# Nanobody variants against a TIGR02301 family protein from Microvirga

Target sequence: MRSTRHGPCLMAPHRWAILIGGSKTAGFSTAVILAYLLSCPVGAQIRDPQQAALDDFVAARMLGTKCPSWQIDLAEARTRFAQLNLQPTDWQDGGRHASFFDERLSYYGSLLSRMSETRACAAAEEAFGPVGRVRRGWMKRQ

Starting nanobody, numbered sequentially along the chain like the target: QVQLQESGGGLVQAGGSLRLSCAASGSIAGADFVGWYRQAPGKQREFVAISVMGVTKYAGSVKGRFTISRDNAKNTVYLQMNSLEPEDTAVYYCNVDIGKNAYWGQGTQVTVSA

Predicted starting complex, target first:
């Protein structure tokens, strides 16, 4: 069985570890981040830049539903999508990224259902805040 | 400053339909994101439907049953909910992003009895 670009490791622990890893907080540690990465080592990183941006967009938006003090700044995401020539037709139903986008929505919805608000807010700030490690400035404090 | 008010919730039997409305106190014509979320008792707020950047998406559990729409002239966002199930019971919140600010309504209760 060949491994696809979005096969069994679509849970992208690399980005997920960053999202939950508020590494500077007392409740999280580098060991937790490393252990999470090891649970999906092969194919964990999303290599397609358009898919990586969509994944980050879904993650940021879903974090905002869990953490009311942080909300996605759509202008930042729109700018990045434009830079990547990522158009709405690419991820709406029937688009080449539609199944990927839908799977990531489902994945983050399930994962965040098990996450505390405190962890979600730490992840939002750490990954997407003003000095965020994944997409700097993609989320703003409300 | 935009204020959002949801309405249209209530008690409905399984298989029934409801249409939720979210009236904005100001223009939503420039809104890049409109969405509906829900929160069941003891659970976290979850995504239901979004319309963003020209794309409309639904949570898998409501796809085919729910439809988001909006009427910019009335500054109102809608959620048509068909074939309701008891698992759809929740407080439903609308969300509209304009500029760099997210606005949320106070919520409307939807209760689906078996």
């Amino acid at each position: 069985m060949r491994s696809t670009r979005h096969g069994p490791c679509l849970m992208a622990p690399h980005r997920w570890a960053i999202l939950i890893g508020g590494s500077k907080t007392a409740g999280f540690s580098t060991a937790v981040i490393l252990a999470y990465l090891l649970s999906c080592p092969v194919g964990a990183q999303i290599r397609d830049p358009q898919q990586a941006a969509l994944d980050d967009f879904v993650a940021a938006r879903m974090l905002g539903t869990k953490c009311p003090s942080w909300q996605i700044d759509l202008a930042e995401a729109r700018t990045r999508f434009a830079q990547l020539n990522l158009q709405p037709t690419d991820w709406q139903d029937g688009g080449r990224h539609a199944s990927f986008f839908d799977e990531r929505l489902s994945y983050y919805g399930s994962l965040l259902s098990r996450m505390s608000e405190t962890r979600a807010c730490a992840a939002a700030e750490e990954a997407f805040g003003p000095v965020g490690r994944v997409r700097r400035g993609w989320m703003k404090r409300q | 400053q935009v204020q959002l008010q949801e309405s249209g919730g209530g008690l409905v039997q399984a298989g029934g339909s409801l249409r939720l409305s979210c009236a904005a106190s100001g223009s939503i014509a420039g809104a890049d994101f409109v969405g509906w979320y829900r929160q069941a008792p003891g659970k976290q707020r979850e995504f239901v439907a979004i319309s963003v950047m020209g794309v409309t998406k639904y949570a898998g559990s409501v796809k085919g049953r729910f439809t988001i729409s909006r009427d910019n002239a009335k500054n109102t966002v809608y959620l048509q909910m068909n074939s309701l199930e008891p698992e759809d019971t929740a407080v439903y919140y609308c969300n509209v992003d304009i500029g760099k600010n997210a606005y949320w309504g106070q919520g409307t209760q939807v209760t689906v009895s078996a």

Every structure and outcome described here was computed from a predicted interface, and none was measured.

## K57M

Our model suggested that K57M severely hindered recognition of the target. In the starting design, this CDR2 lysine formed salt bridges with the target's D93 and D102, hydrogen-bonded to the backbone of W91 and lay against F101 and L105. With methionine, the complex could not be modelled reliably. Methionine has similar reach but no charged amino group, so the polar contacts were probably the critical loss.

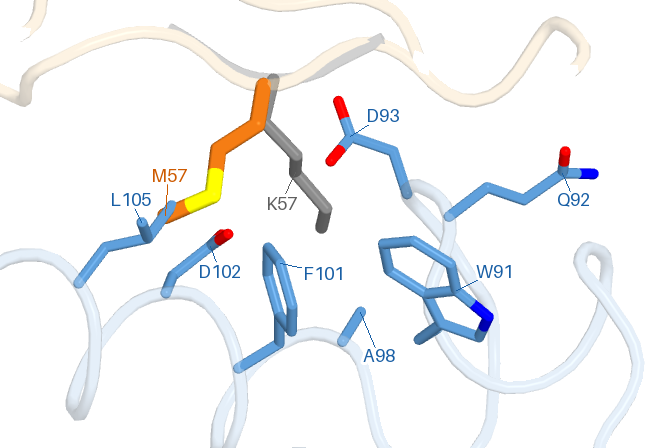
K57M overlaid on the earlier pose near target W91, D93 and D102, with the old side chain gray, the new one orange and target residues blue. The close-ups each come from a single predicted structure, whose polar contacts are dashed; the text goes by what most predictions agree on, which may be fewer bonds.

## D32S

The computed verdict on D32S was that it mattered little. The CDR1 aspartate had formed a salt bridge with the target's R78, whereas serine only brushed R78 and L74. That charge pair therefore seemed dispensable, perhaps because water competed well for it. The starting design stayed in place.

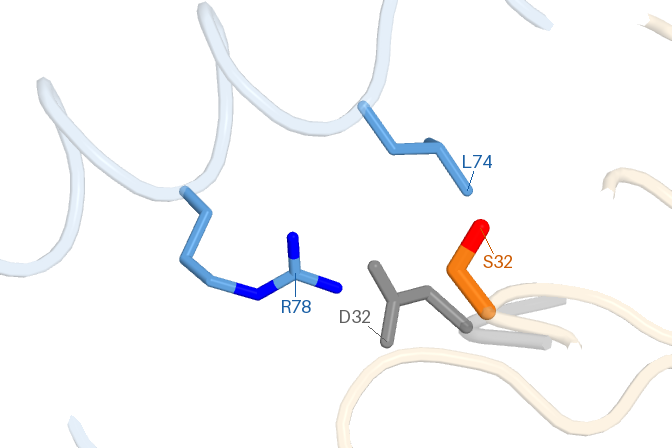
D32S beside target L74 and R78.

## N101R

N101R was predicted to improve binding, and it became the best design so far. Both asparagine and arginine at this CDR3 position only grazed the target's Q142, so direct contact did not explain the gain. Elsewhere, the binder's K63 acquired a salt bridge with target D93, and its K100 a backbone hydrogen bond to Q142. The benefit may have come from a small adjustment in how the nanobody sat.

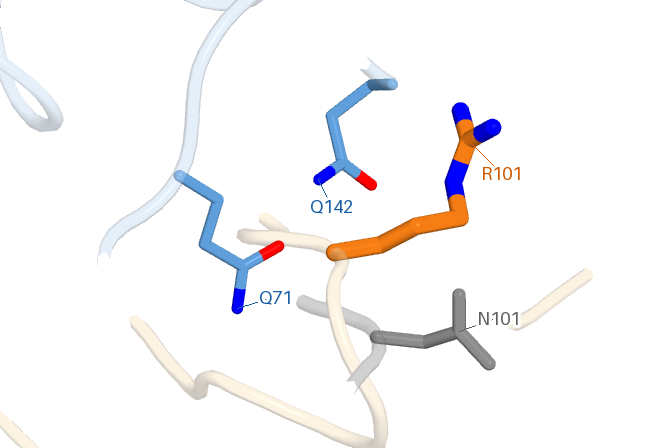
N101R with target Q71 and Q142.

## D97F

The binder was next changed by D97F, and a large predicted impairment followed. The CDR3 aspartate had paired with R61 on a target helix, and the phenylalanine variant had no dependable pose. The swap removed a countercharge for the arginine and introduced a bulky ring, either of which could have disrupted the fit.

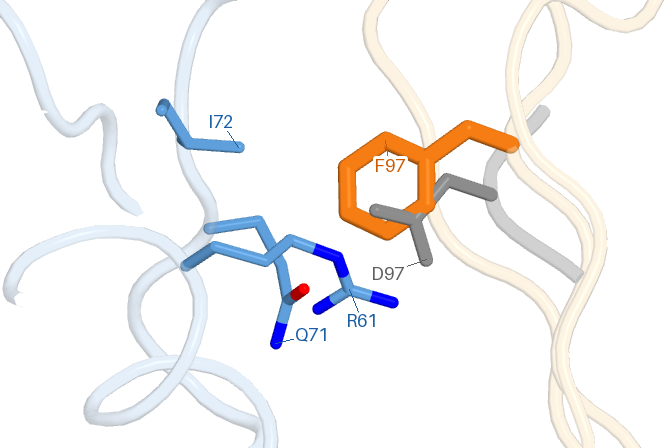
D97F near target R61, Q71 and I72.

## M53L

The model suggested that M53L left recognition essentially unchanged. The CDR2 methionine had nestled among the target's L74, A77, R78, F81 and W91. Leucine kept the last three and traded L74 and A77 for F57. This largely hydrophobic patch apparently accepted either side chain, and methionine was retained.

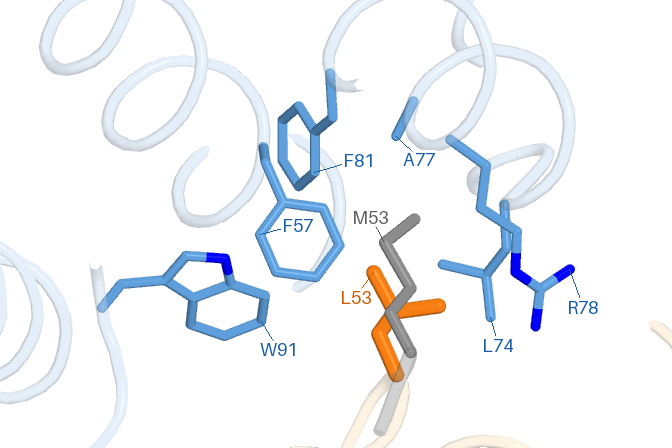
M53L among target F57, L74, A77, R78, F81 and W91.

## K57T+K100L

K57T+K100L was judged strongly detrimental to predicted binding. No credible pose emerged once the binder lost K57, with its salt bridges to target D93 and D102, together with K100 in CDR3, whose backbone had bonded to Q142. Threonine is short and uncharged, so the earlier methionine result made position 57 the likelier cause, although K100L was not tested alone.

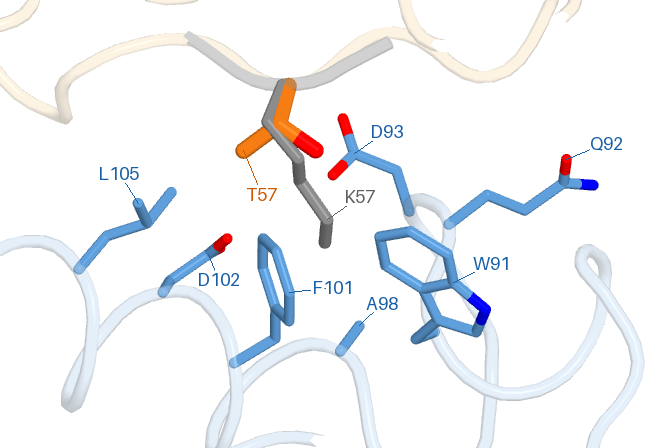
K57T overlaid on the earlier pose near target W91, D93, F101 and D102.

## F33L

F33L strengthened predicted binding and was carried forward alongside N101R. Phenylalanine at this CDR1 position had rested against the target's R61. Leucine kept that contact and also reached L74, although the binder's K100 lost its backbone hydrogen bond to Q142. A smaller, branched side chain may have fitted more comfortably between the arginine and the target's leucine.

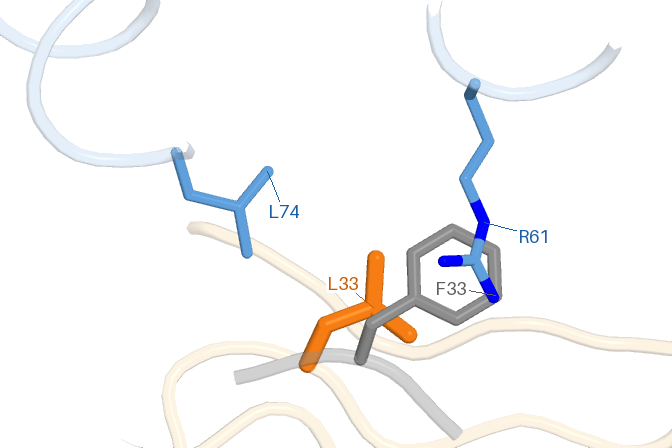
F33L beside target R61 and L74.

## T56L

With T56L, the computed consequence was weaker binding. The CDR2 threonine had made a backbone hydrogen bond to the target's Q92, while leucine found no lasting contact. Neighbouring residues shifted too: the binder's I50 and K57 picked up target L105, V52 lost L74, and M53 exchanged A77 for F57. This suggested that the loop had resettled, but the contacts did not single out a cause. Threonine stayed.

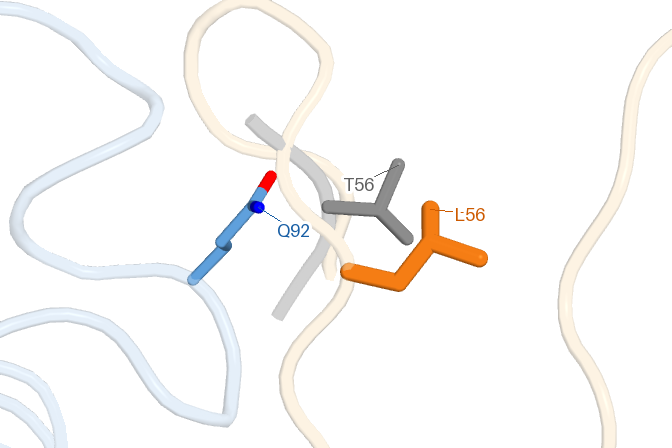
T56L beside target Q92.

## L33Y

Our model indicated that L33Y hindered recognition. Tyrosine preserved the leucine's contacts with target R61 and L74 and even added a hydrogen bond to R61, while the binder's K57 lost its packing against Q92. The extra bond did not translate into a gain. Since leucine had now outperformed both phenylalanine and tyrosine, the site seemed better suited to a compact aliphatic group, and L33 was kept.

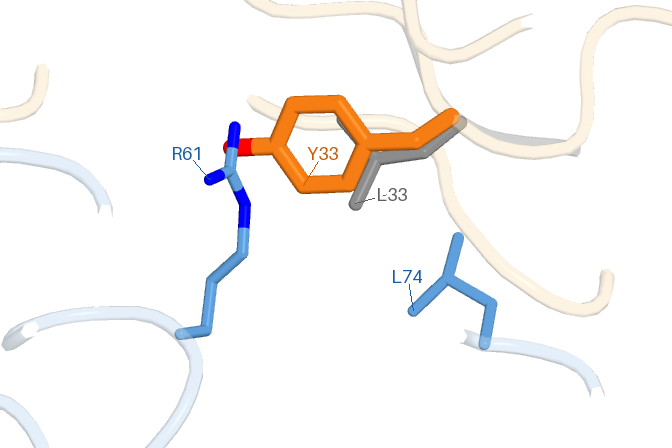
L33Y with target R61 and L74.

## T56I+K100S

The T56I+K100S variant came out about level with the best design so far in the predictions, and was not adopted. Isoleucine, like leucine before it, lost the backbone bond to target Q92. Serine at binder position 100 kept the lysine's contact with target D73 and added a hydrogen bond to it. The swaps may have offset each other, or isoleucine, being β-branched like threonine, may have been easier to accommodate than leucine.

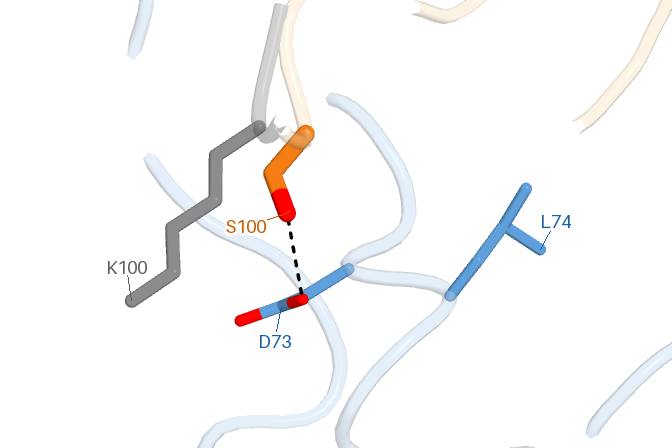
K100S near target D73 and L74.

## V55W

V55W was predicted to weaken binding drastically. The CDR2 valine had fitted against the target's P88, W91 and Q92, and with tryptophan the model could not place the binder with any certainty. Both residues are hydrophobic, so size was the probable problem: there seemed to be too little room for an indole ring.

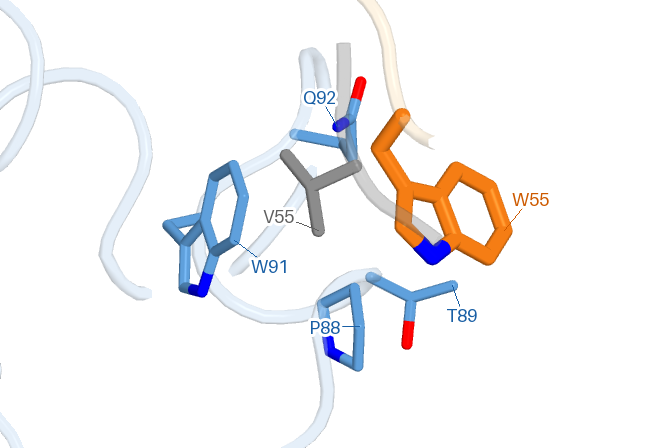
V55W near target P88, T89, W91 and Q92.

## G54H+R101I

The binder was then given G54H+R101I, with no net effect on predicted binding. In CDR2, histidine settled against the target's P88, where glycine had only skimmed P88 and Q92. In CDR3, isoleucine remained as marginal to Q142 as arginine had been. Unless the swaps cancelled, position 54 had room to spare and position 101 did not need a positive charge. Neither was kept.

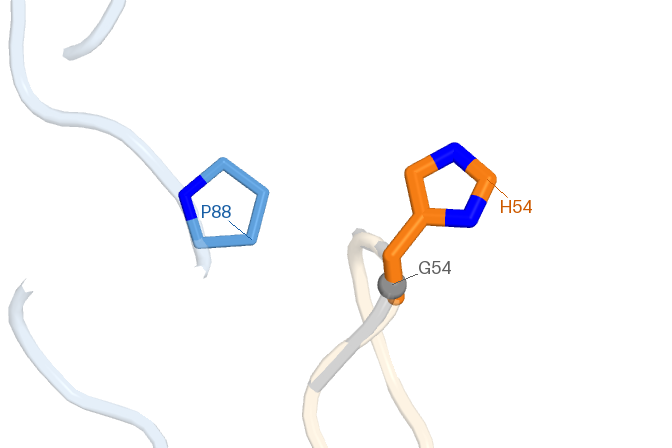
G54H beside target P88.

## D32F+V52L

Modelling suggested that D32F+V52L greatly hindered recognition. Phenylalanine gave up the salt bridge to target R78 and spread across F57, L74, R78 and F81. Leucine in CDR2 kept the valine's contacts with F57 and W91, exchanged L74 for F101 and gained a backbone hydrogen bond to W91.

Despite this and other new packing, the binder's L33 lost target R61 and L74, and its Y37 lost a hydrogen bond to R61. As D32S had been tolerated, the missing salt bridge was an unlikely explanation. More plausibly, added bulk from one or both swaps displaced the binder from R61.

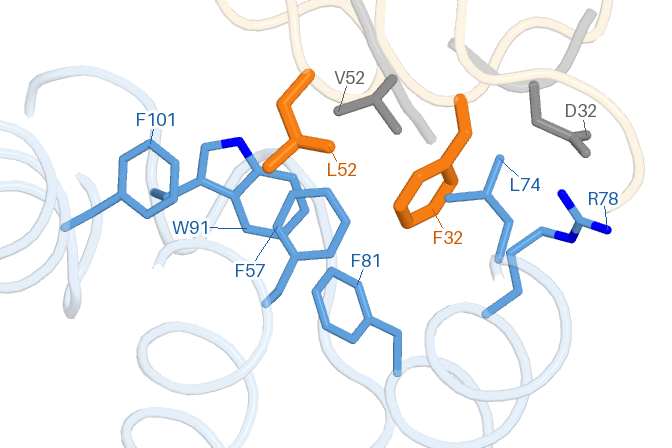
D32F+V52L among target F57, L74, R78, F81, W91 and F101.

## V55F+A102Y

The computed verdict on V55F+A102Y was heavily unfavorable. The binder's V55 had sat against target P88, W91 and Q92, while A102 in CDR3 had touched Q71 and made a backbone hydrogen bond to Q142. With rings at both positions, no trustworthy pose was found. Crowding at position 55 would agree with the tryptophan result, though the tyrosine could also have contributed.

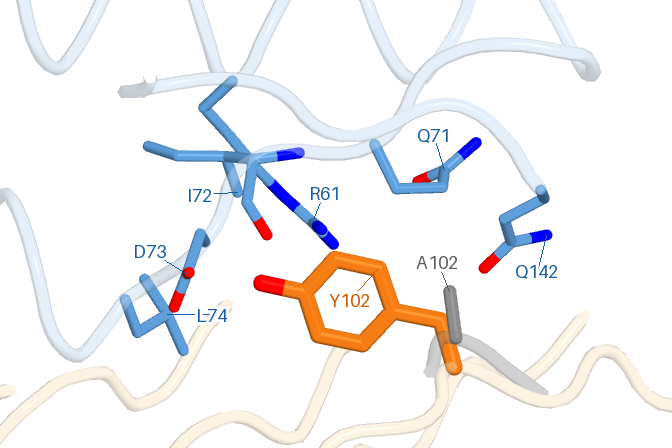
A102Y overlaid on the earlier pose near target R61, Q71 and Q142.

## K57Y+N95E

K57Y+N95E sharply reduced predicted binding. The swaps removed the lysine that bridged target D93 and D102, along with the CDR3 asparagine that hydrogen-bonded to R61, and the complex could no longer be positioned reliably. Glutamate might in principle have paired with R61, but its own effect could not be read here. Tyrosine, like methionine and threonine, lacked the positive charge that position 57 appeared to need.

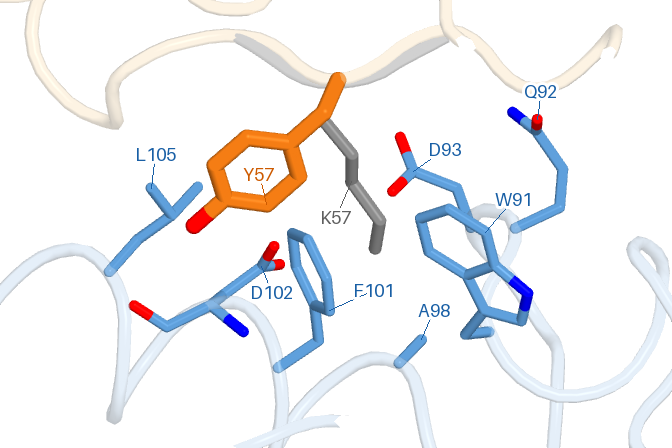
K57Y overlaid on the earlier pose near target W91, D93, F101 and D102.

## R101K

Changing the binder by R101K made no appreciable difference to computed binding. Lysine kept the charge and made only glancing contact with target Q71 and Q142, much as arginine had with Q142. This fitted a position at the rim of the interface, and arginine was retained.

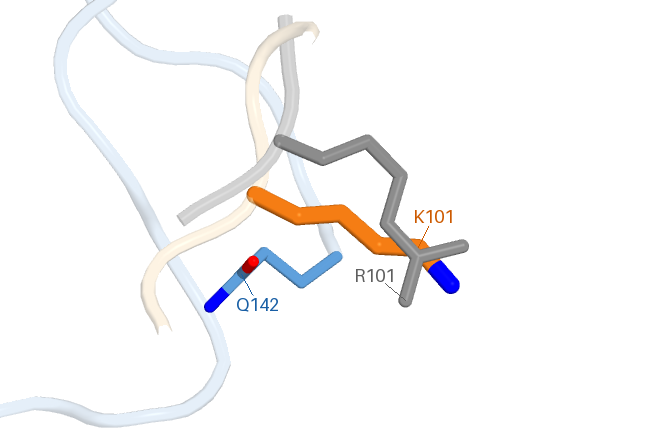
R101K near target Q142.

## M53L+G54D

Our model suggested that M53L+G54D did not noticeably affect recognition. Leucine again lay against target F57, R78, F81 and W91, giving up the methionine's contact with A77. Aspartate reached P88 more fully than glycine had, and the binder's K57 slipped off Q92. With M53L already neutral alone, position 54 appeared to tolerate an acid without benefiting from it. The best design so far stood.

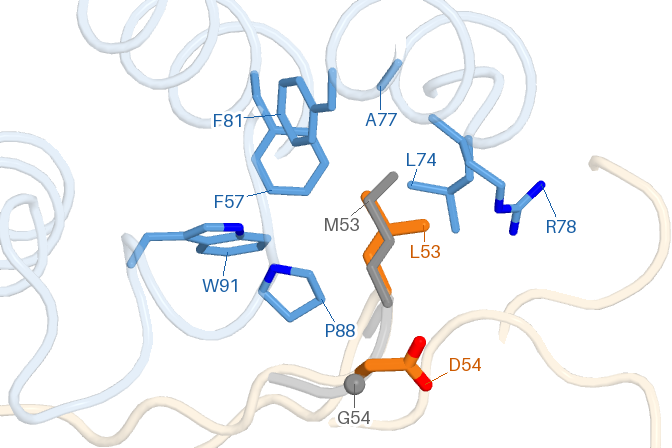
M53L+G54D with target F57, R78, F81, P88 and W91.

## I50F+A102D

The I50F+A102D variant was judged beneficial to predicted binding, and both swaps were kept. In CDR2, isoleucine had made no consistent contact, whereas phenylalanine packed against the target's F101. In CDR3, aspartate preserved the alanine's contacts with target Q71 and Q142, adding a salt bridge to R61 and a backbone hydrogen bond to Q71.

The binder's framework R45 also gained a hydrogen bond to the backbone of target T65, while L33 lost L74 and K57 lost Q92. Aromatic packing and charge pairing were both plausible sources of the gain, but neither swap was tested alone.

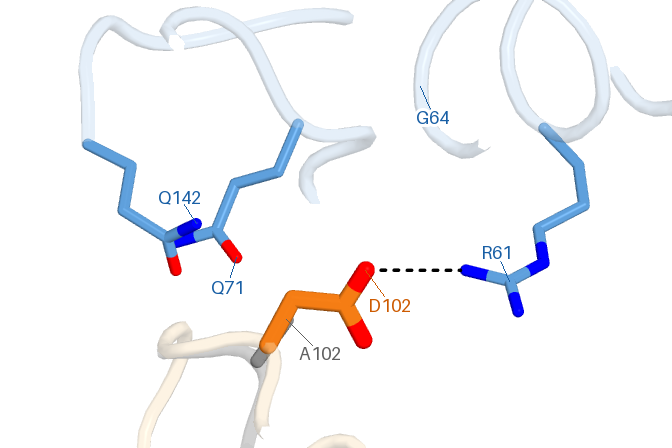
A102D with target R61, G64, Q71 and Q142.

## The final design

The best design overall carried F33L+I50F+N101R+A102D. Its interface was modelled with confidence, and its predicted binding was far better than that of the starting nanobody.

Final sequence: QVQLQESGGGLVQAGGSLRLSCAASGSIAGADLVGWYRQAPGKQREFVAFSVMGVTKYAGSVKGRFTISRDNAKNTVYLQMNSLEPEDTAVYYCNVDIGKRDYWGQGTQVTVSA

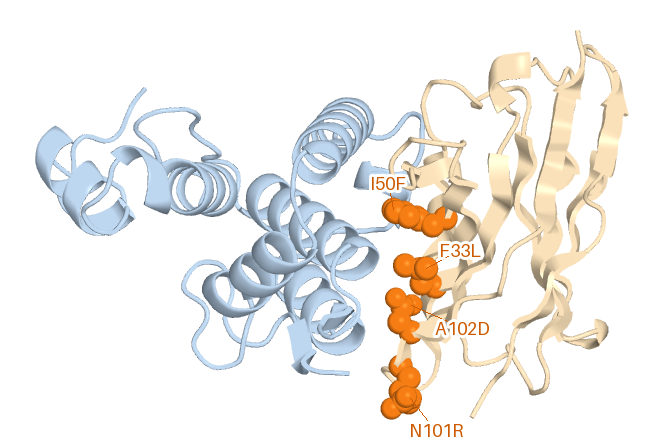
The final complex, with the target pale blue, the binder pale orange and side chains that differ from the start shown as orange spheres.

## What this target wants from a binder

The predictions favored a lysine at binder position 57, facing the target's acidic D93 and D102, with the binder's K63 pairing with the same residues. Every variant lacking K57 lost its pose.

They also favored acidic and polar partners around the target's R61. In the final design these were the binder's D102, Y37 and N95, with L33 alongside as a better choice than either aromatic tried. The binder's D97 had by then moved from R61 to L74, but its earlier replacement with phenylalanine had been very costly.

The target's hydrophobic surface around F57, L74, F81, P88 and W91 was best served by modest nonpolar side chains: valine at binder positions 52 and 55, and methionine or leucine at 53. A ring at position 50, reaching target F101, was part of an improved pair. Binder positions 54 and 101 were permissive, and 32 accepted serine.

The predictions argued against removing the charge at 57, placing aromatics at 33, 55 or 97, putting leucine at 56, and enlarging 32 and 52 together. Extra contacts did not guarantee a gain, particularly when they came at the expense of those around the target's R61.